How does an antibody grip a surface that mixes positive charge with greasy patches? The target, a helix-turn-helix domain-containing protein from Clostridium, presents helices rich in arginine and lysine, alongside aromatic rings and exposed backbone. A binder has to repay the cost of stripping water from those polar groups while fitting the nonpolar ones.

Target: MSKVLFLRRGYAIPQELVADKLGISRKTLRKKEKGEGDFTKSEMIAYTDILKNYDPELTVDEIFFN

Starting antibody Fv: VH: QVQLLESGGGLVQPGGSLRLSCAASGFTISDYAISWVRQAPGKGLEWVSGIVVSLDKTYYADSVKGRFTISRDNSKNTLYLQMNSLRAEDTAVYYCARDPEPDSLDYAFGYWGQGTLVTVSS VL: QSVLTQPPSASGTPGQRVTISCSGSSSIDDDDDVSWYQQLPGTAPKLLIYKNNKRPSGVPDRFSGSKSGTSASLAISGLQSEDEADYYCSAYDDSGNEAVFGGGTKLTVL

Folding the sequences together gives this model.
């Protein structure tokens, strides 16, 4: 499981909230979370900003490049 | 070798309480998502509760919310299920079950204990 | 509400191929992962299939999984008497952060 998917599920963050914030469809989000497509830099930054509400110490590198 | 061992089951009256234990060996519980899954006699599997130990996050099925509490003691490598306000429909074998990989929440239970029987009867 | 529907029973004779279906519109869509479990009488469940079609180490290749749209299937080829058991599908329900199990299928080997 990708770290970003683990964190989203672990913090119980709704898919539609993340998809809306990233400007992508829910289906596209699920594919990217499973590694079946790459997040853009702007998507990684937006996703990291969401996750920082739960752990302020998280970084793009920890989530997407670990 | 990964093992999960449930204990604490028994006979209890409606409205009573029990605490179940799930002793883990061969892995560190703080790295995994672990769940309680129950099975009433002659019935199917029902997910009850889960914990993501690394995030200290707990989840409950609607049928047990407010009555059951999952917790852990990392020093004993053990999970607990505190069951309060027990009802006849809580009668079941209770299993603890683990996701196959660390830092994963797939609910693909690759490891199961043998179960402990809880009977709620007046 | 997330519901996974399985037939309550299935049967076959030794050597046949048997399939068991699992369907649900809210817990299974084309991107959701399905798991399958075997439960022999008096024992804990055993994981047979995860991520729709992957077998854990030690599971014979005559067990296979597939998924199409909102429907998943477990296939057992070369049916053997020891395959007589209960079979459950499951999926992650993102809306409730819970596992959902199908009602189970009792497989009889005739």
């Amino acid at each position: 499981m990708s770290k970003v998917l683990f964190l989203r599920r672990g913090y119980a963050i709704p898919q539609e909230l993340v998809a809306d914030k990233l400007g992508i469809s829910r289906k596209t989000l699920r594919k990217k979370e499973k590694g079946e497509g790459d997040f853009t830099k702007s998507e990684m930054i937006a996703y990291t900003d969401i996750l920082k509400n739960y752990d302020p110490e998280l970084t793009v590198d920890e989530i997407f490049f670990n | 070798q990964v093992q999960l061992l449930e204990s604490g089951g028994g006979l209890v009256q409606p409205g009573g309480s029990l605490r179940l234990s799930c002793a883990a060996s061969g892995f560190t519980i703080s790295d995994y998502a672990i769940s309680w899954v129950r099975q009433a006699p002659g019935k199917g599997l029902e997910w009850v509760s889960g914990i993501v130990v690394s995030l200290d996050k707990t989840y409950y099925a609607d049928s047990v919310k407010g009555r059951f509490t999952i917790s852990r003691d990392n020093s004993k490598n053990t999970l607990y299920l505190q069951m309060n306000s027990l009802r006849a429909e809580d009668t079941a074998v209770y299993y603890c079950a683990r996701d196959p990989e660390p830092d994963s929440l797939d609910y693909a239970f690759g490891y199961w204990g043998q179960g402990t029987l809880v009977t709620v009867s007046s | 509400q997330s519901v996974l529907t399985q037939p309550p029973s299935a049967s076959g004779t030794p050597g046949q191929r048997v399939t068991i279906s699992c369907s649900g519109s809210s817990s299974i869509d084309d991107d959701d992962d399905v798991s399958w479990y075997q439960q022999l009488p008096g024992t804990a469940p055993k994981l047979l299939i995860y991520k729709n079609n992957k077998r854990p180490s030690g599971v014979p290749d005559r067990f296979s999984g597939s998924k199409s749209g909102t429907s998943a299937s477990l296939a057992i080829s070369g049916l053997q008497s020891e395959d007589e058991a209960d079979y459950y599908c499951s999926a992650y329900d993102d809306s409730g952060n819970e596992a959902v199990f199908g009602g189970g299928t009792k497989l009889t080997v005739l």

Every structure and effect here is predicted, and none comes from a binding measurement. HC and LC denote the antibody's heavy and light chains, each numbered sequentially. Each variant is built on and compared with the parent, the best design so far.

## Variant 1: LC 92

What happens with leucine in place of LC Tyr92, which lies against target Arg9 from CDR-L3?

Result: Computed binding goes down sharply, and no reliable pose emerges. A flat aromatic ring probably supports arginine in a way that branched leucine cannot.

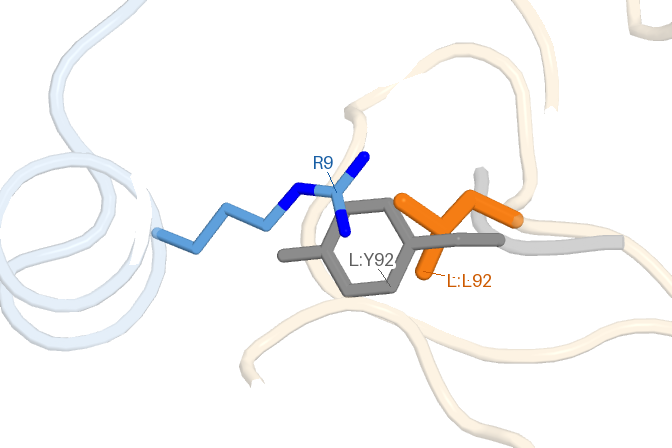
Leucine in place of LC Tyr92, overlaid on the parent's pose near target Arg9, with the old side chain gray, the new one orange and the target blue. In every panel, a dashed line is a polar contact in that particular model; the text counts only contacts that most of the models share.

## Variant 2: HC 55

HC Leu55, in CDR-H2, nestles against target Phe6, Gly10 and Tyr11. How does arginine fare in its place?

Result: The variant badly underperforms in silico and cannot be placed with confidence. This largely nonpolar patch probably resists burying a charge.

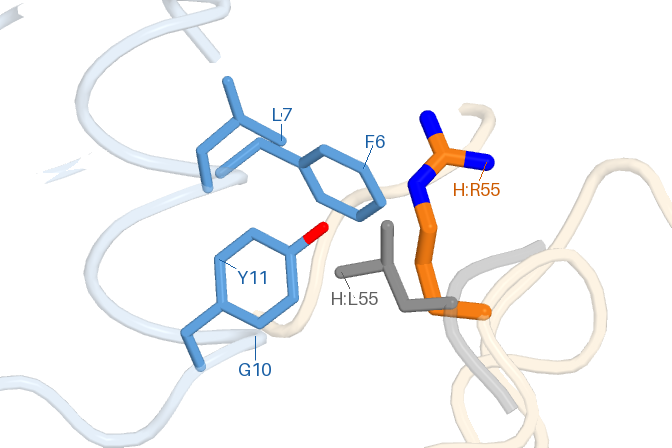
Arginine in place of HC Leu55, overlaid on the parent's pose near target Phe6, Leu7, Gly10 and Tyr11.

## Variant 3: HC 54 and 55, LC 29

What about lysine in place of HC Ser54, serine in place of HC Leu55 and threonine in place of LC Asp29? Leu55 covers the aromatic patch, while Ser54 only grazes target Phe6 and Asp29 grazes target Arg30.

Result: The variant is far less likely to bind, by the model, and its pose is uncertain. Losing leucine's greasy surface is a plausible cause, though the swaps cannot be separated.

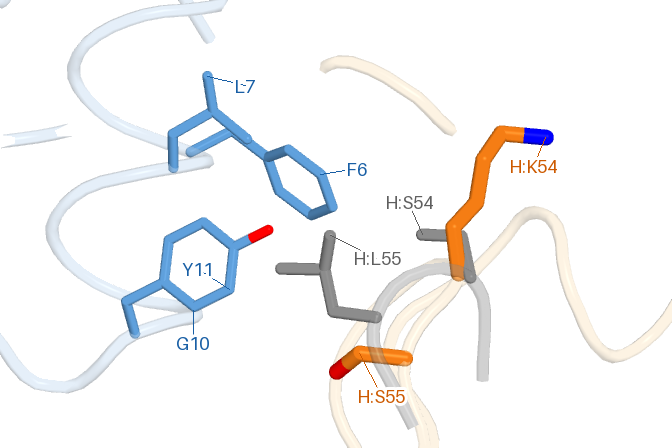
Lysine in place of HC Ser54 and serine in place of HC Leu55, overlaid on the parent's pose near target Phe6, Leu7, Gly10 and Tyr11.

## Variant 4: HC 55 and 106, LC 32

HC Asp106 touches target Met1 and forms a salt bridge with target Arg9; LC Asp32 pairs with target Arg30. What follows from glutamate in place of Asp106, serine in place of Asp32 and phenylalanine in place of HC Leu55 on the aromatic patch?

Result: Computed binding goes down, with no dependable pose. Added bulk, a longer acid or a missing charge could each contribute.

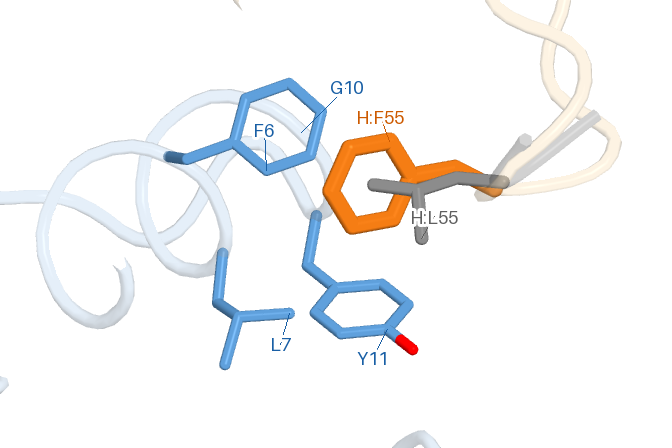
Phenylalanine in place of HC Leu55, with target Phe6, Leu7, Gly10 and Tyr11.

## Variant 5: HC 105, LC 29 and 31

What do aspartate in place of HC Leu105, tryptophan in place of LC Asp29 and glutamine in place of LC Asp31 do together? Leu105 rests on target Arg9 and hydrogen-bonds to it through the backbone. Asp29 brushes target Arg30, while Asp31 leans on it and makes a backbone hydrogen bond with target Lys34.

Result: The variant underperforms heavily in silico, and its placement is unresolved. It gives up a nonpolar contact and two acids facing basic residues, any of which might matter.

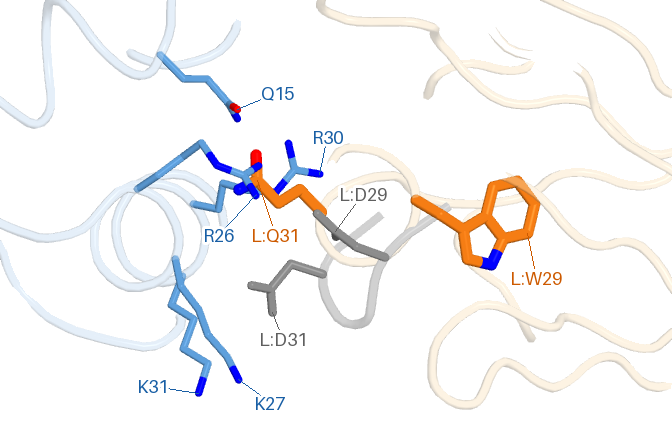
Tryptophan in place of LC Asp29 and glutamine in place of LC Asp31, overlaid on the parent's pose near target Gln15, Arg26, Lys27, Arg30 and Lys31.

## Variant 6: LC 92

How does serine do in place of LC Tyr92, the ring against target Arg9?

Result: Computed binding drops steeply, leaving no trustworthy pose. Serine offers a hydroxyl but, like leucine, no ring, which suggests that the aromatic face matters.

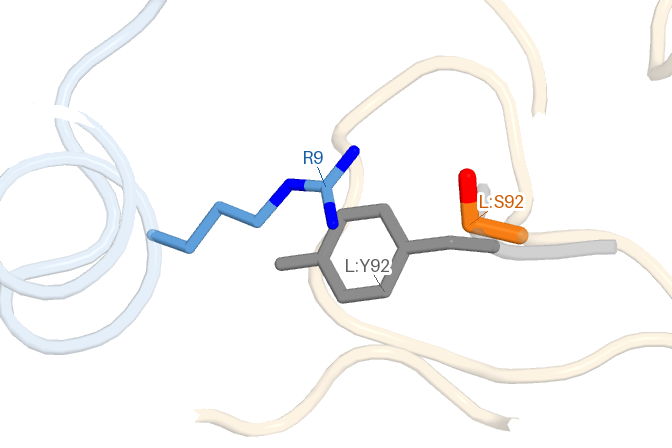
Serine in place of LC Tyr92, overlaid on the parent's pose near target Arg9.

## Variant 7: HC 106

What is the effect of glycine in place of HC Asp106, the CDR-H3 partner of target Met1 and Arg9?

Result: By the model, this variant is less likely to bind, and its pose is unsettled. Glycine cannot form the salt bridge and may also loosen the loop.

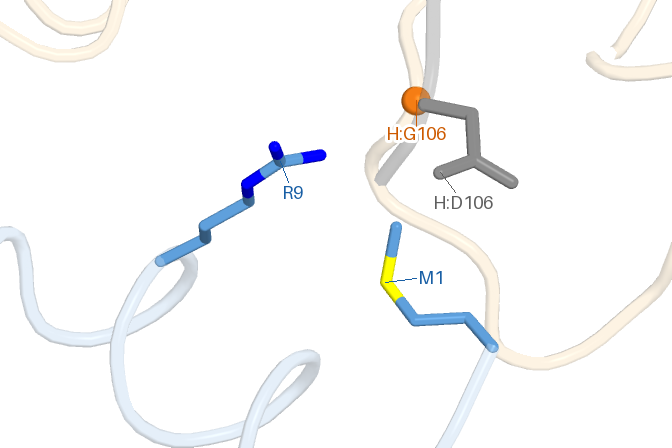
Glycine in place of HC Asp106, with target Met1 and Arg9.

## Variant 8: HC 103

HC Asp103, also in CDR-H3, sits against target Phe6. What does glycine do in its place?

Result: Computed binding goes far down, without a convincing pose. That contact hardly explains so large a loss; the loop's shape may be involved.

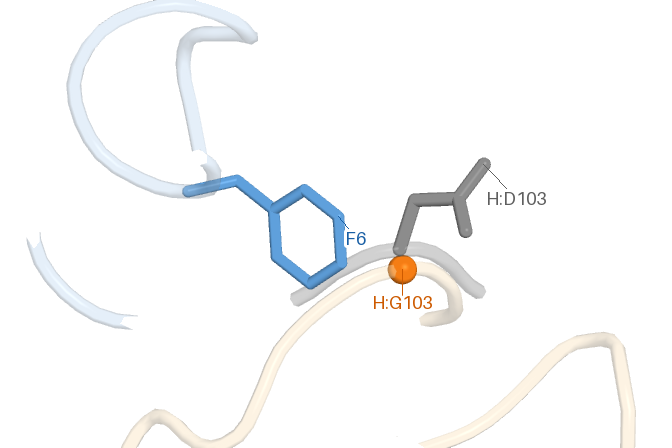
Glycine in place of HC Asp103, overlaid on the parent's pose near target Phe6.

## Variant 9: HC 106, LC 30 and 97

What comes of valine in place of HC Asp106, tryptophan in place of LC Asp30 and glutamate in place of LC Asn97? The aspartates pair with target Arg9 and Lys27 respectively, and Asn97 touches target Ala12.

Result: The variant greatly underperforms in silico, and no clear binding mode appears. Removing two salt bridges may be responsible, but no swap is isolated.

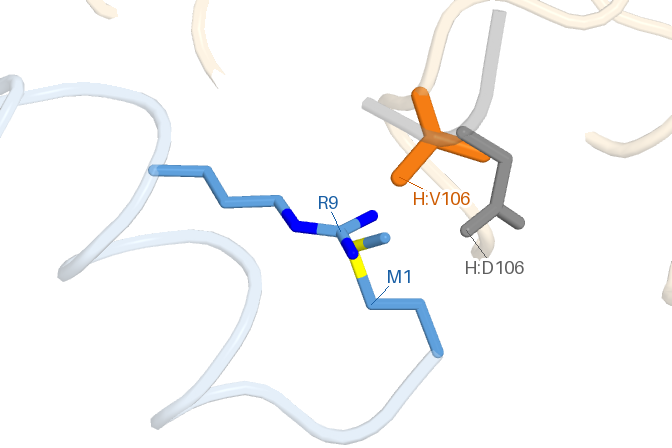
Valine in place of HC Asp106, overlaid on the parent's pose near target Met1 and Arg9.

## Variant 10: HC 57

HC Lys57, in CDR-H2, lies along target Tyr11. What changes with arginine in its place?

Result: Computed binding goes up greatly, and this variant becomes the parent. Arg57 keeps the Tyr11 contact and adds hydrogen bonds to the backbone of target Gly10 and Tyr11, while HC Tyr59 settles against Gly10. The guanidinium group, with several donors in one plane, probably suits the exposed carbonyls better than lysine's single amine.

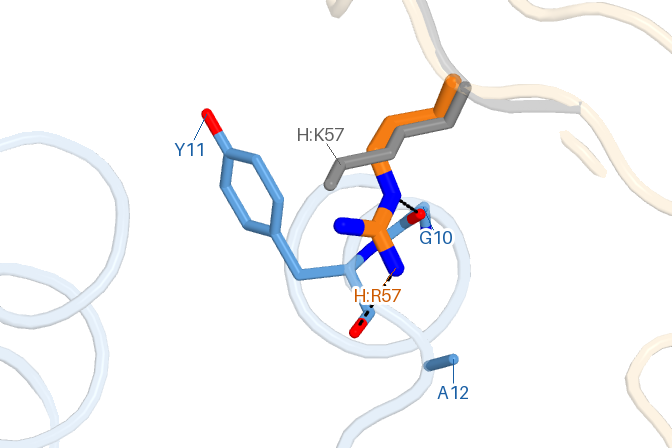
Arginine in place of HC Lys57, with target Gly10, Tyr11 and Ala12.

## Variant 11: HC 102

What about glutamate in place of HC Pro102, a CDR-H3 residue with no lasting target contact?

Result: Computed binding is essentially unchanged, and the parent stays. Glutamate finds no steady partner either, so its charge probably has little to act on.

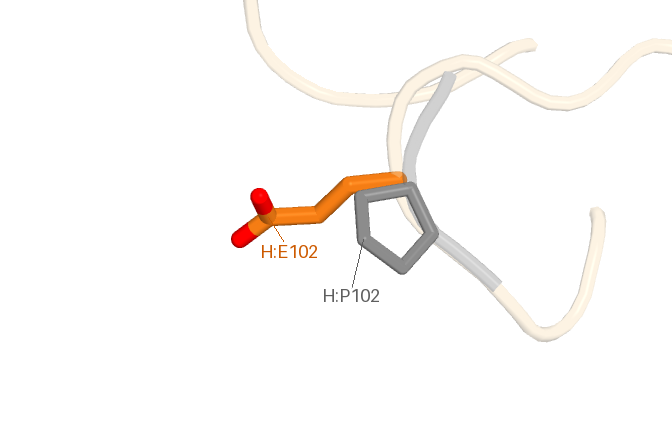
Glutamate in place of HC Pro102, with no target residue near enough to draw.

## Variant 12: HC 57 and 103, LC 92

How do isoleucine in place of HC Arg57, glycine in place of HC Asp103 and phenylalanine in place of LC Tyr92 combine? Arg57 bonds to the target's Gly10 and Tyr11 backbone, Asp103 touches target Phe6, and Tyr92 supports target Arg9.

Result: The variant underperforms in silico. Ile57 still touches Tyr11 but loses the hydrogen bonds, and Gly103 only skims target Met1 and Phe6. Phe92 stays against Arg9, consistent with a ring being useful there. LC Asn97 trades its target Ala12 contact for a bond to the Arg9 backbone. Both HC swaps are plausible causes of the decline.

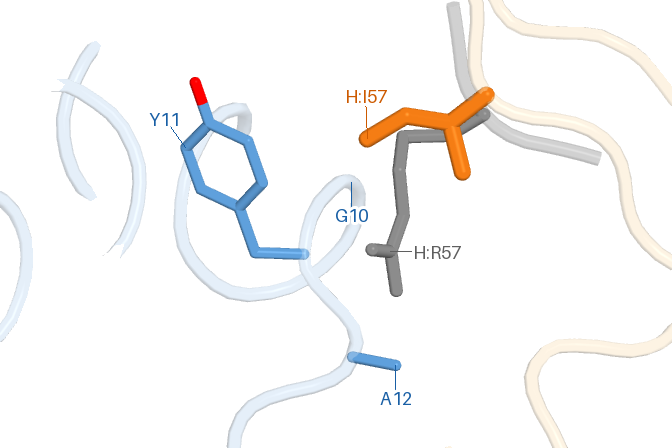
Isoleucine in place of HC Arg57, with target Gly10, Tyr11 and Ala12.

## Variant 13: HC 106

What does phenylalanine do in place of HC Asp106, which meets target Met1 and pairs with target Arg9?

Result: Computed binding goes down. Phe106 makes no steady contact, HC Leu105 loses its backbone bond to Arg9, and HC Leu55 leaves target Leu7. HC Leu105 and Tyr107 now reach Met1, and LC Asp94 pairs with Arg9, apparently without compensating. As with glycine, the missing aspartate is the likely cost.

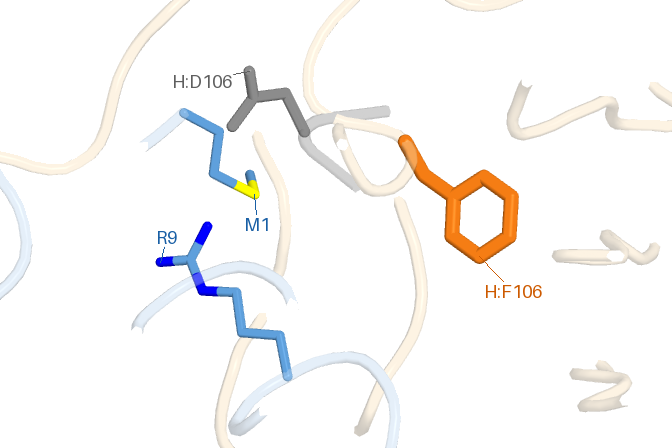
Phenylalanine in place of HC Asp106, with target Met1 and Arg9.

## Variant 14: HC 100, LC 93 and 96

What follows from lysine in place of HC Pro100, leucine in place of LC Asp93 and arginine in place of LC Gly96? None of these CDR3 residues steadily touches the target.

Result: The variant outperforms the parent in silico and replaces it. The new side chains make no steady target contact either, but LC Asp29 now rests on target Arg30 and LC Asp94 gains a salt bridge with target Arg9. The swaps may reposition the loops, though none can be credited individually.

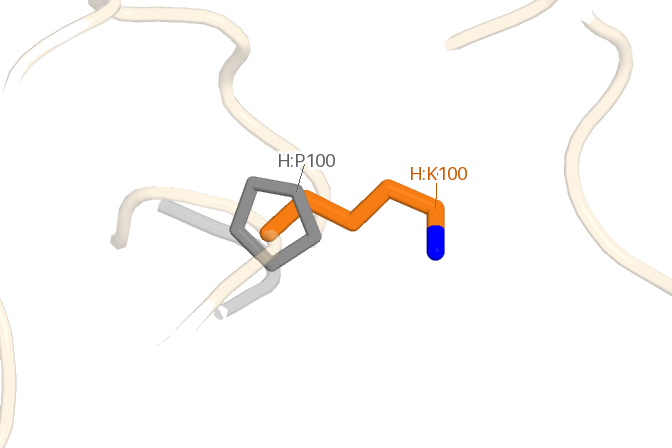
Lysine in place of HC Pro100, with no target residue within drawing range.

## Variant 15: HC 105

HC Leu105 now lies against target Phe6 and Arg9, keeping its backbone bond to Arg9. How does phenylalanine fare in its place?

Result: It is less likely to bind, by the model. Phe105 retains those contacts and also reaches target Met1 and Gly10, so the contacts do not explain the loss. The larger ring may crowd the site.

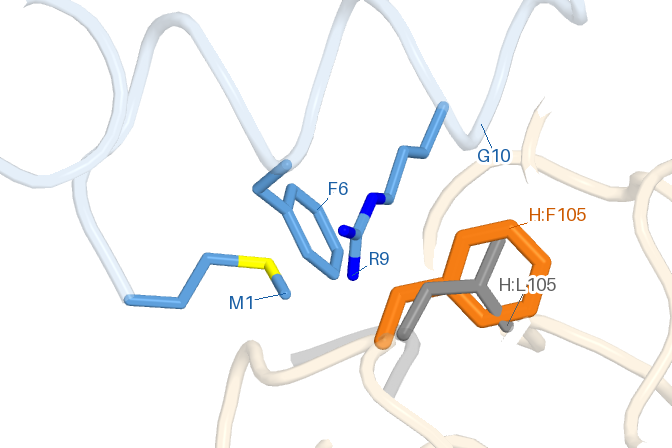
Phenylalanine in place of HC Leu105, with target Met1, Phe6, Arg9 and Gly10.

## Variant 16: HC 55 and 59, LC 94

What happens with phenylalanine in place of HC Leu55, arginine in place of HC Tyr59 and phenylalanine in place of LC Asp94? On the target, Leu55 covers Phe6, Leu7, Gly10 and Tyr11; Tyr59 bonds to the Gly10 backbone; and Asp94 pairs with Arg8 and Arg9 and touches Gln15.

Result: Computed binding goes down markedly, and the model settles on no firm pose. Three sets of contacts are at risk at once, so the cause is unclear.

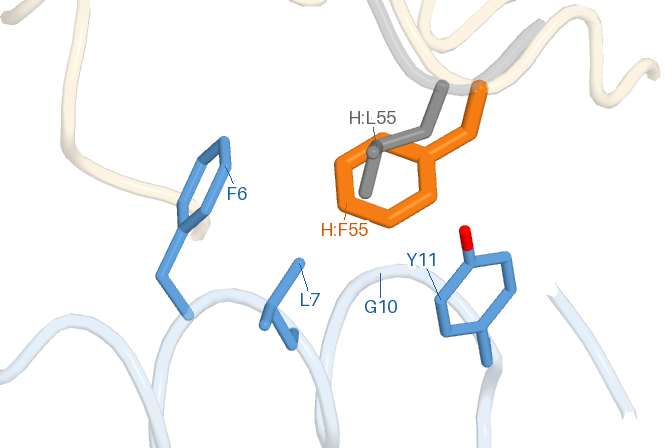
Phenylalanine in place of HC Leu55, with target Phe6, Leu7, Gly10 and Tyr11.

## Variant 17: HC 57 and 59, LC 31

What about serine in place of HC Arg57, isoleucine in place of HC Tyr59 and tryptophan in place of LC Asp31? Arg57 and Tyr59 bond to the backbone of target Tyr11 and Gly10 respectively, while Asp31 engages target Arg30 and Lys34.

Result: This combination underperforms in silico. Ser57 bonds to the Gly10 backbone but leaves Tyr11, and Ile59 and Trp31 only brush the target. LC Asp32 and Asp33 gain salt bridges to target Lys34 and Arg9 respectively, while LC Asp94 loses Arg9. The new pairs probably cannot offset the lost packing and polar contacts.

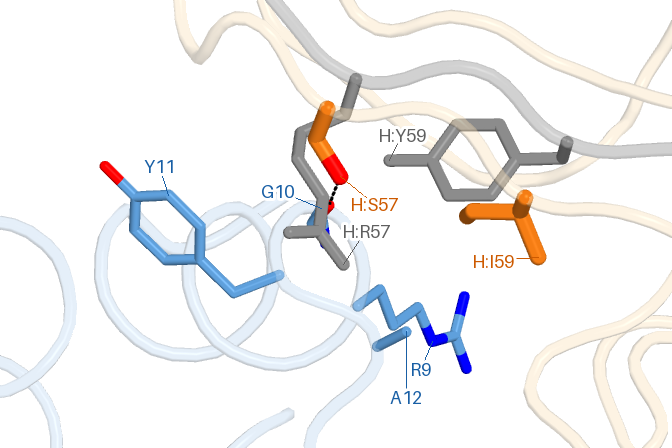
Serine in place of HC Arg57 and isoleucine in place of HC Tyr59, with target Arg9, Gly10, Tyr11 and Ala12.

## The overall best design

Variant 14 is the best, carrying HC Arg57 and Lys100 with LC Leu93 and Arg96. It far outperforms the starting antibody in silico, and its interface is predicted with confidence.

Final sequence: VH: QVQLLESGGGLVQPGGSLRLSCAASGFTISDYAISWVRQAPGKGLEWVSGIVVSLDRTYYADSVKGRFTISRDNSKNTLYLQMNSLRAEDTAVYYCARDKEPDSLDYAFGYWGQGTLVTVSS VL: QSVLTQPPSASGTPGQRVTISCSGSSSIDDDDDVSWYQQLPGTAPKLLIYKNNKRPSGVPDRFSGSKSGTSASLAISGLQSEDEADYYCSAYLDSRNEAVFGGGTKLTVL

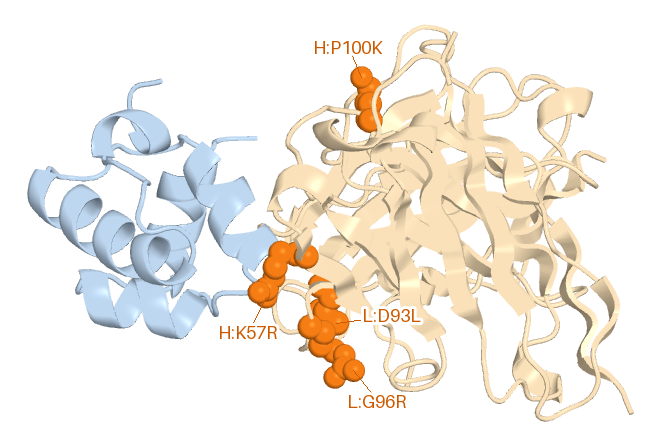
The whole final complex, with the target pale blue, the binder pale orange and the side chains that differ from the start as orange spheres.

## What this target wants

Around target Phe6, Leu7, Gly10 and Tyr11, the predictions favor moderately sized nonpolar side chains, with leucine at HC 55 and HC 105. For the neighboring backbone they favor hydrogen-bond donors: arginine at HC 57, the clearest single gain, alongside HC Tyr59.

At target Arg9, they favor an aromatic ring at LC 92 and aspartate at HC 106. LC Asp94 pairs with target Arg8 and Arg9, and LC Asp29, Asp30, Asp31 and Asp33 meet the target's Arg26, Lys27, Arg30 and Lys34, although none of these LC acids is tested alone.

The predictions argue against a positive charge at HC 55, extra bulk at HC 105, glycine at HC 103, and removing the ring or acid beside target Arg9. Touching more of the target does not by itself improve computed binding.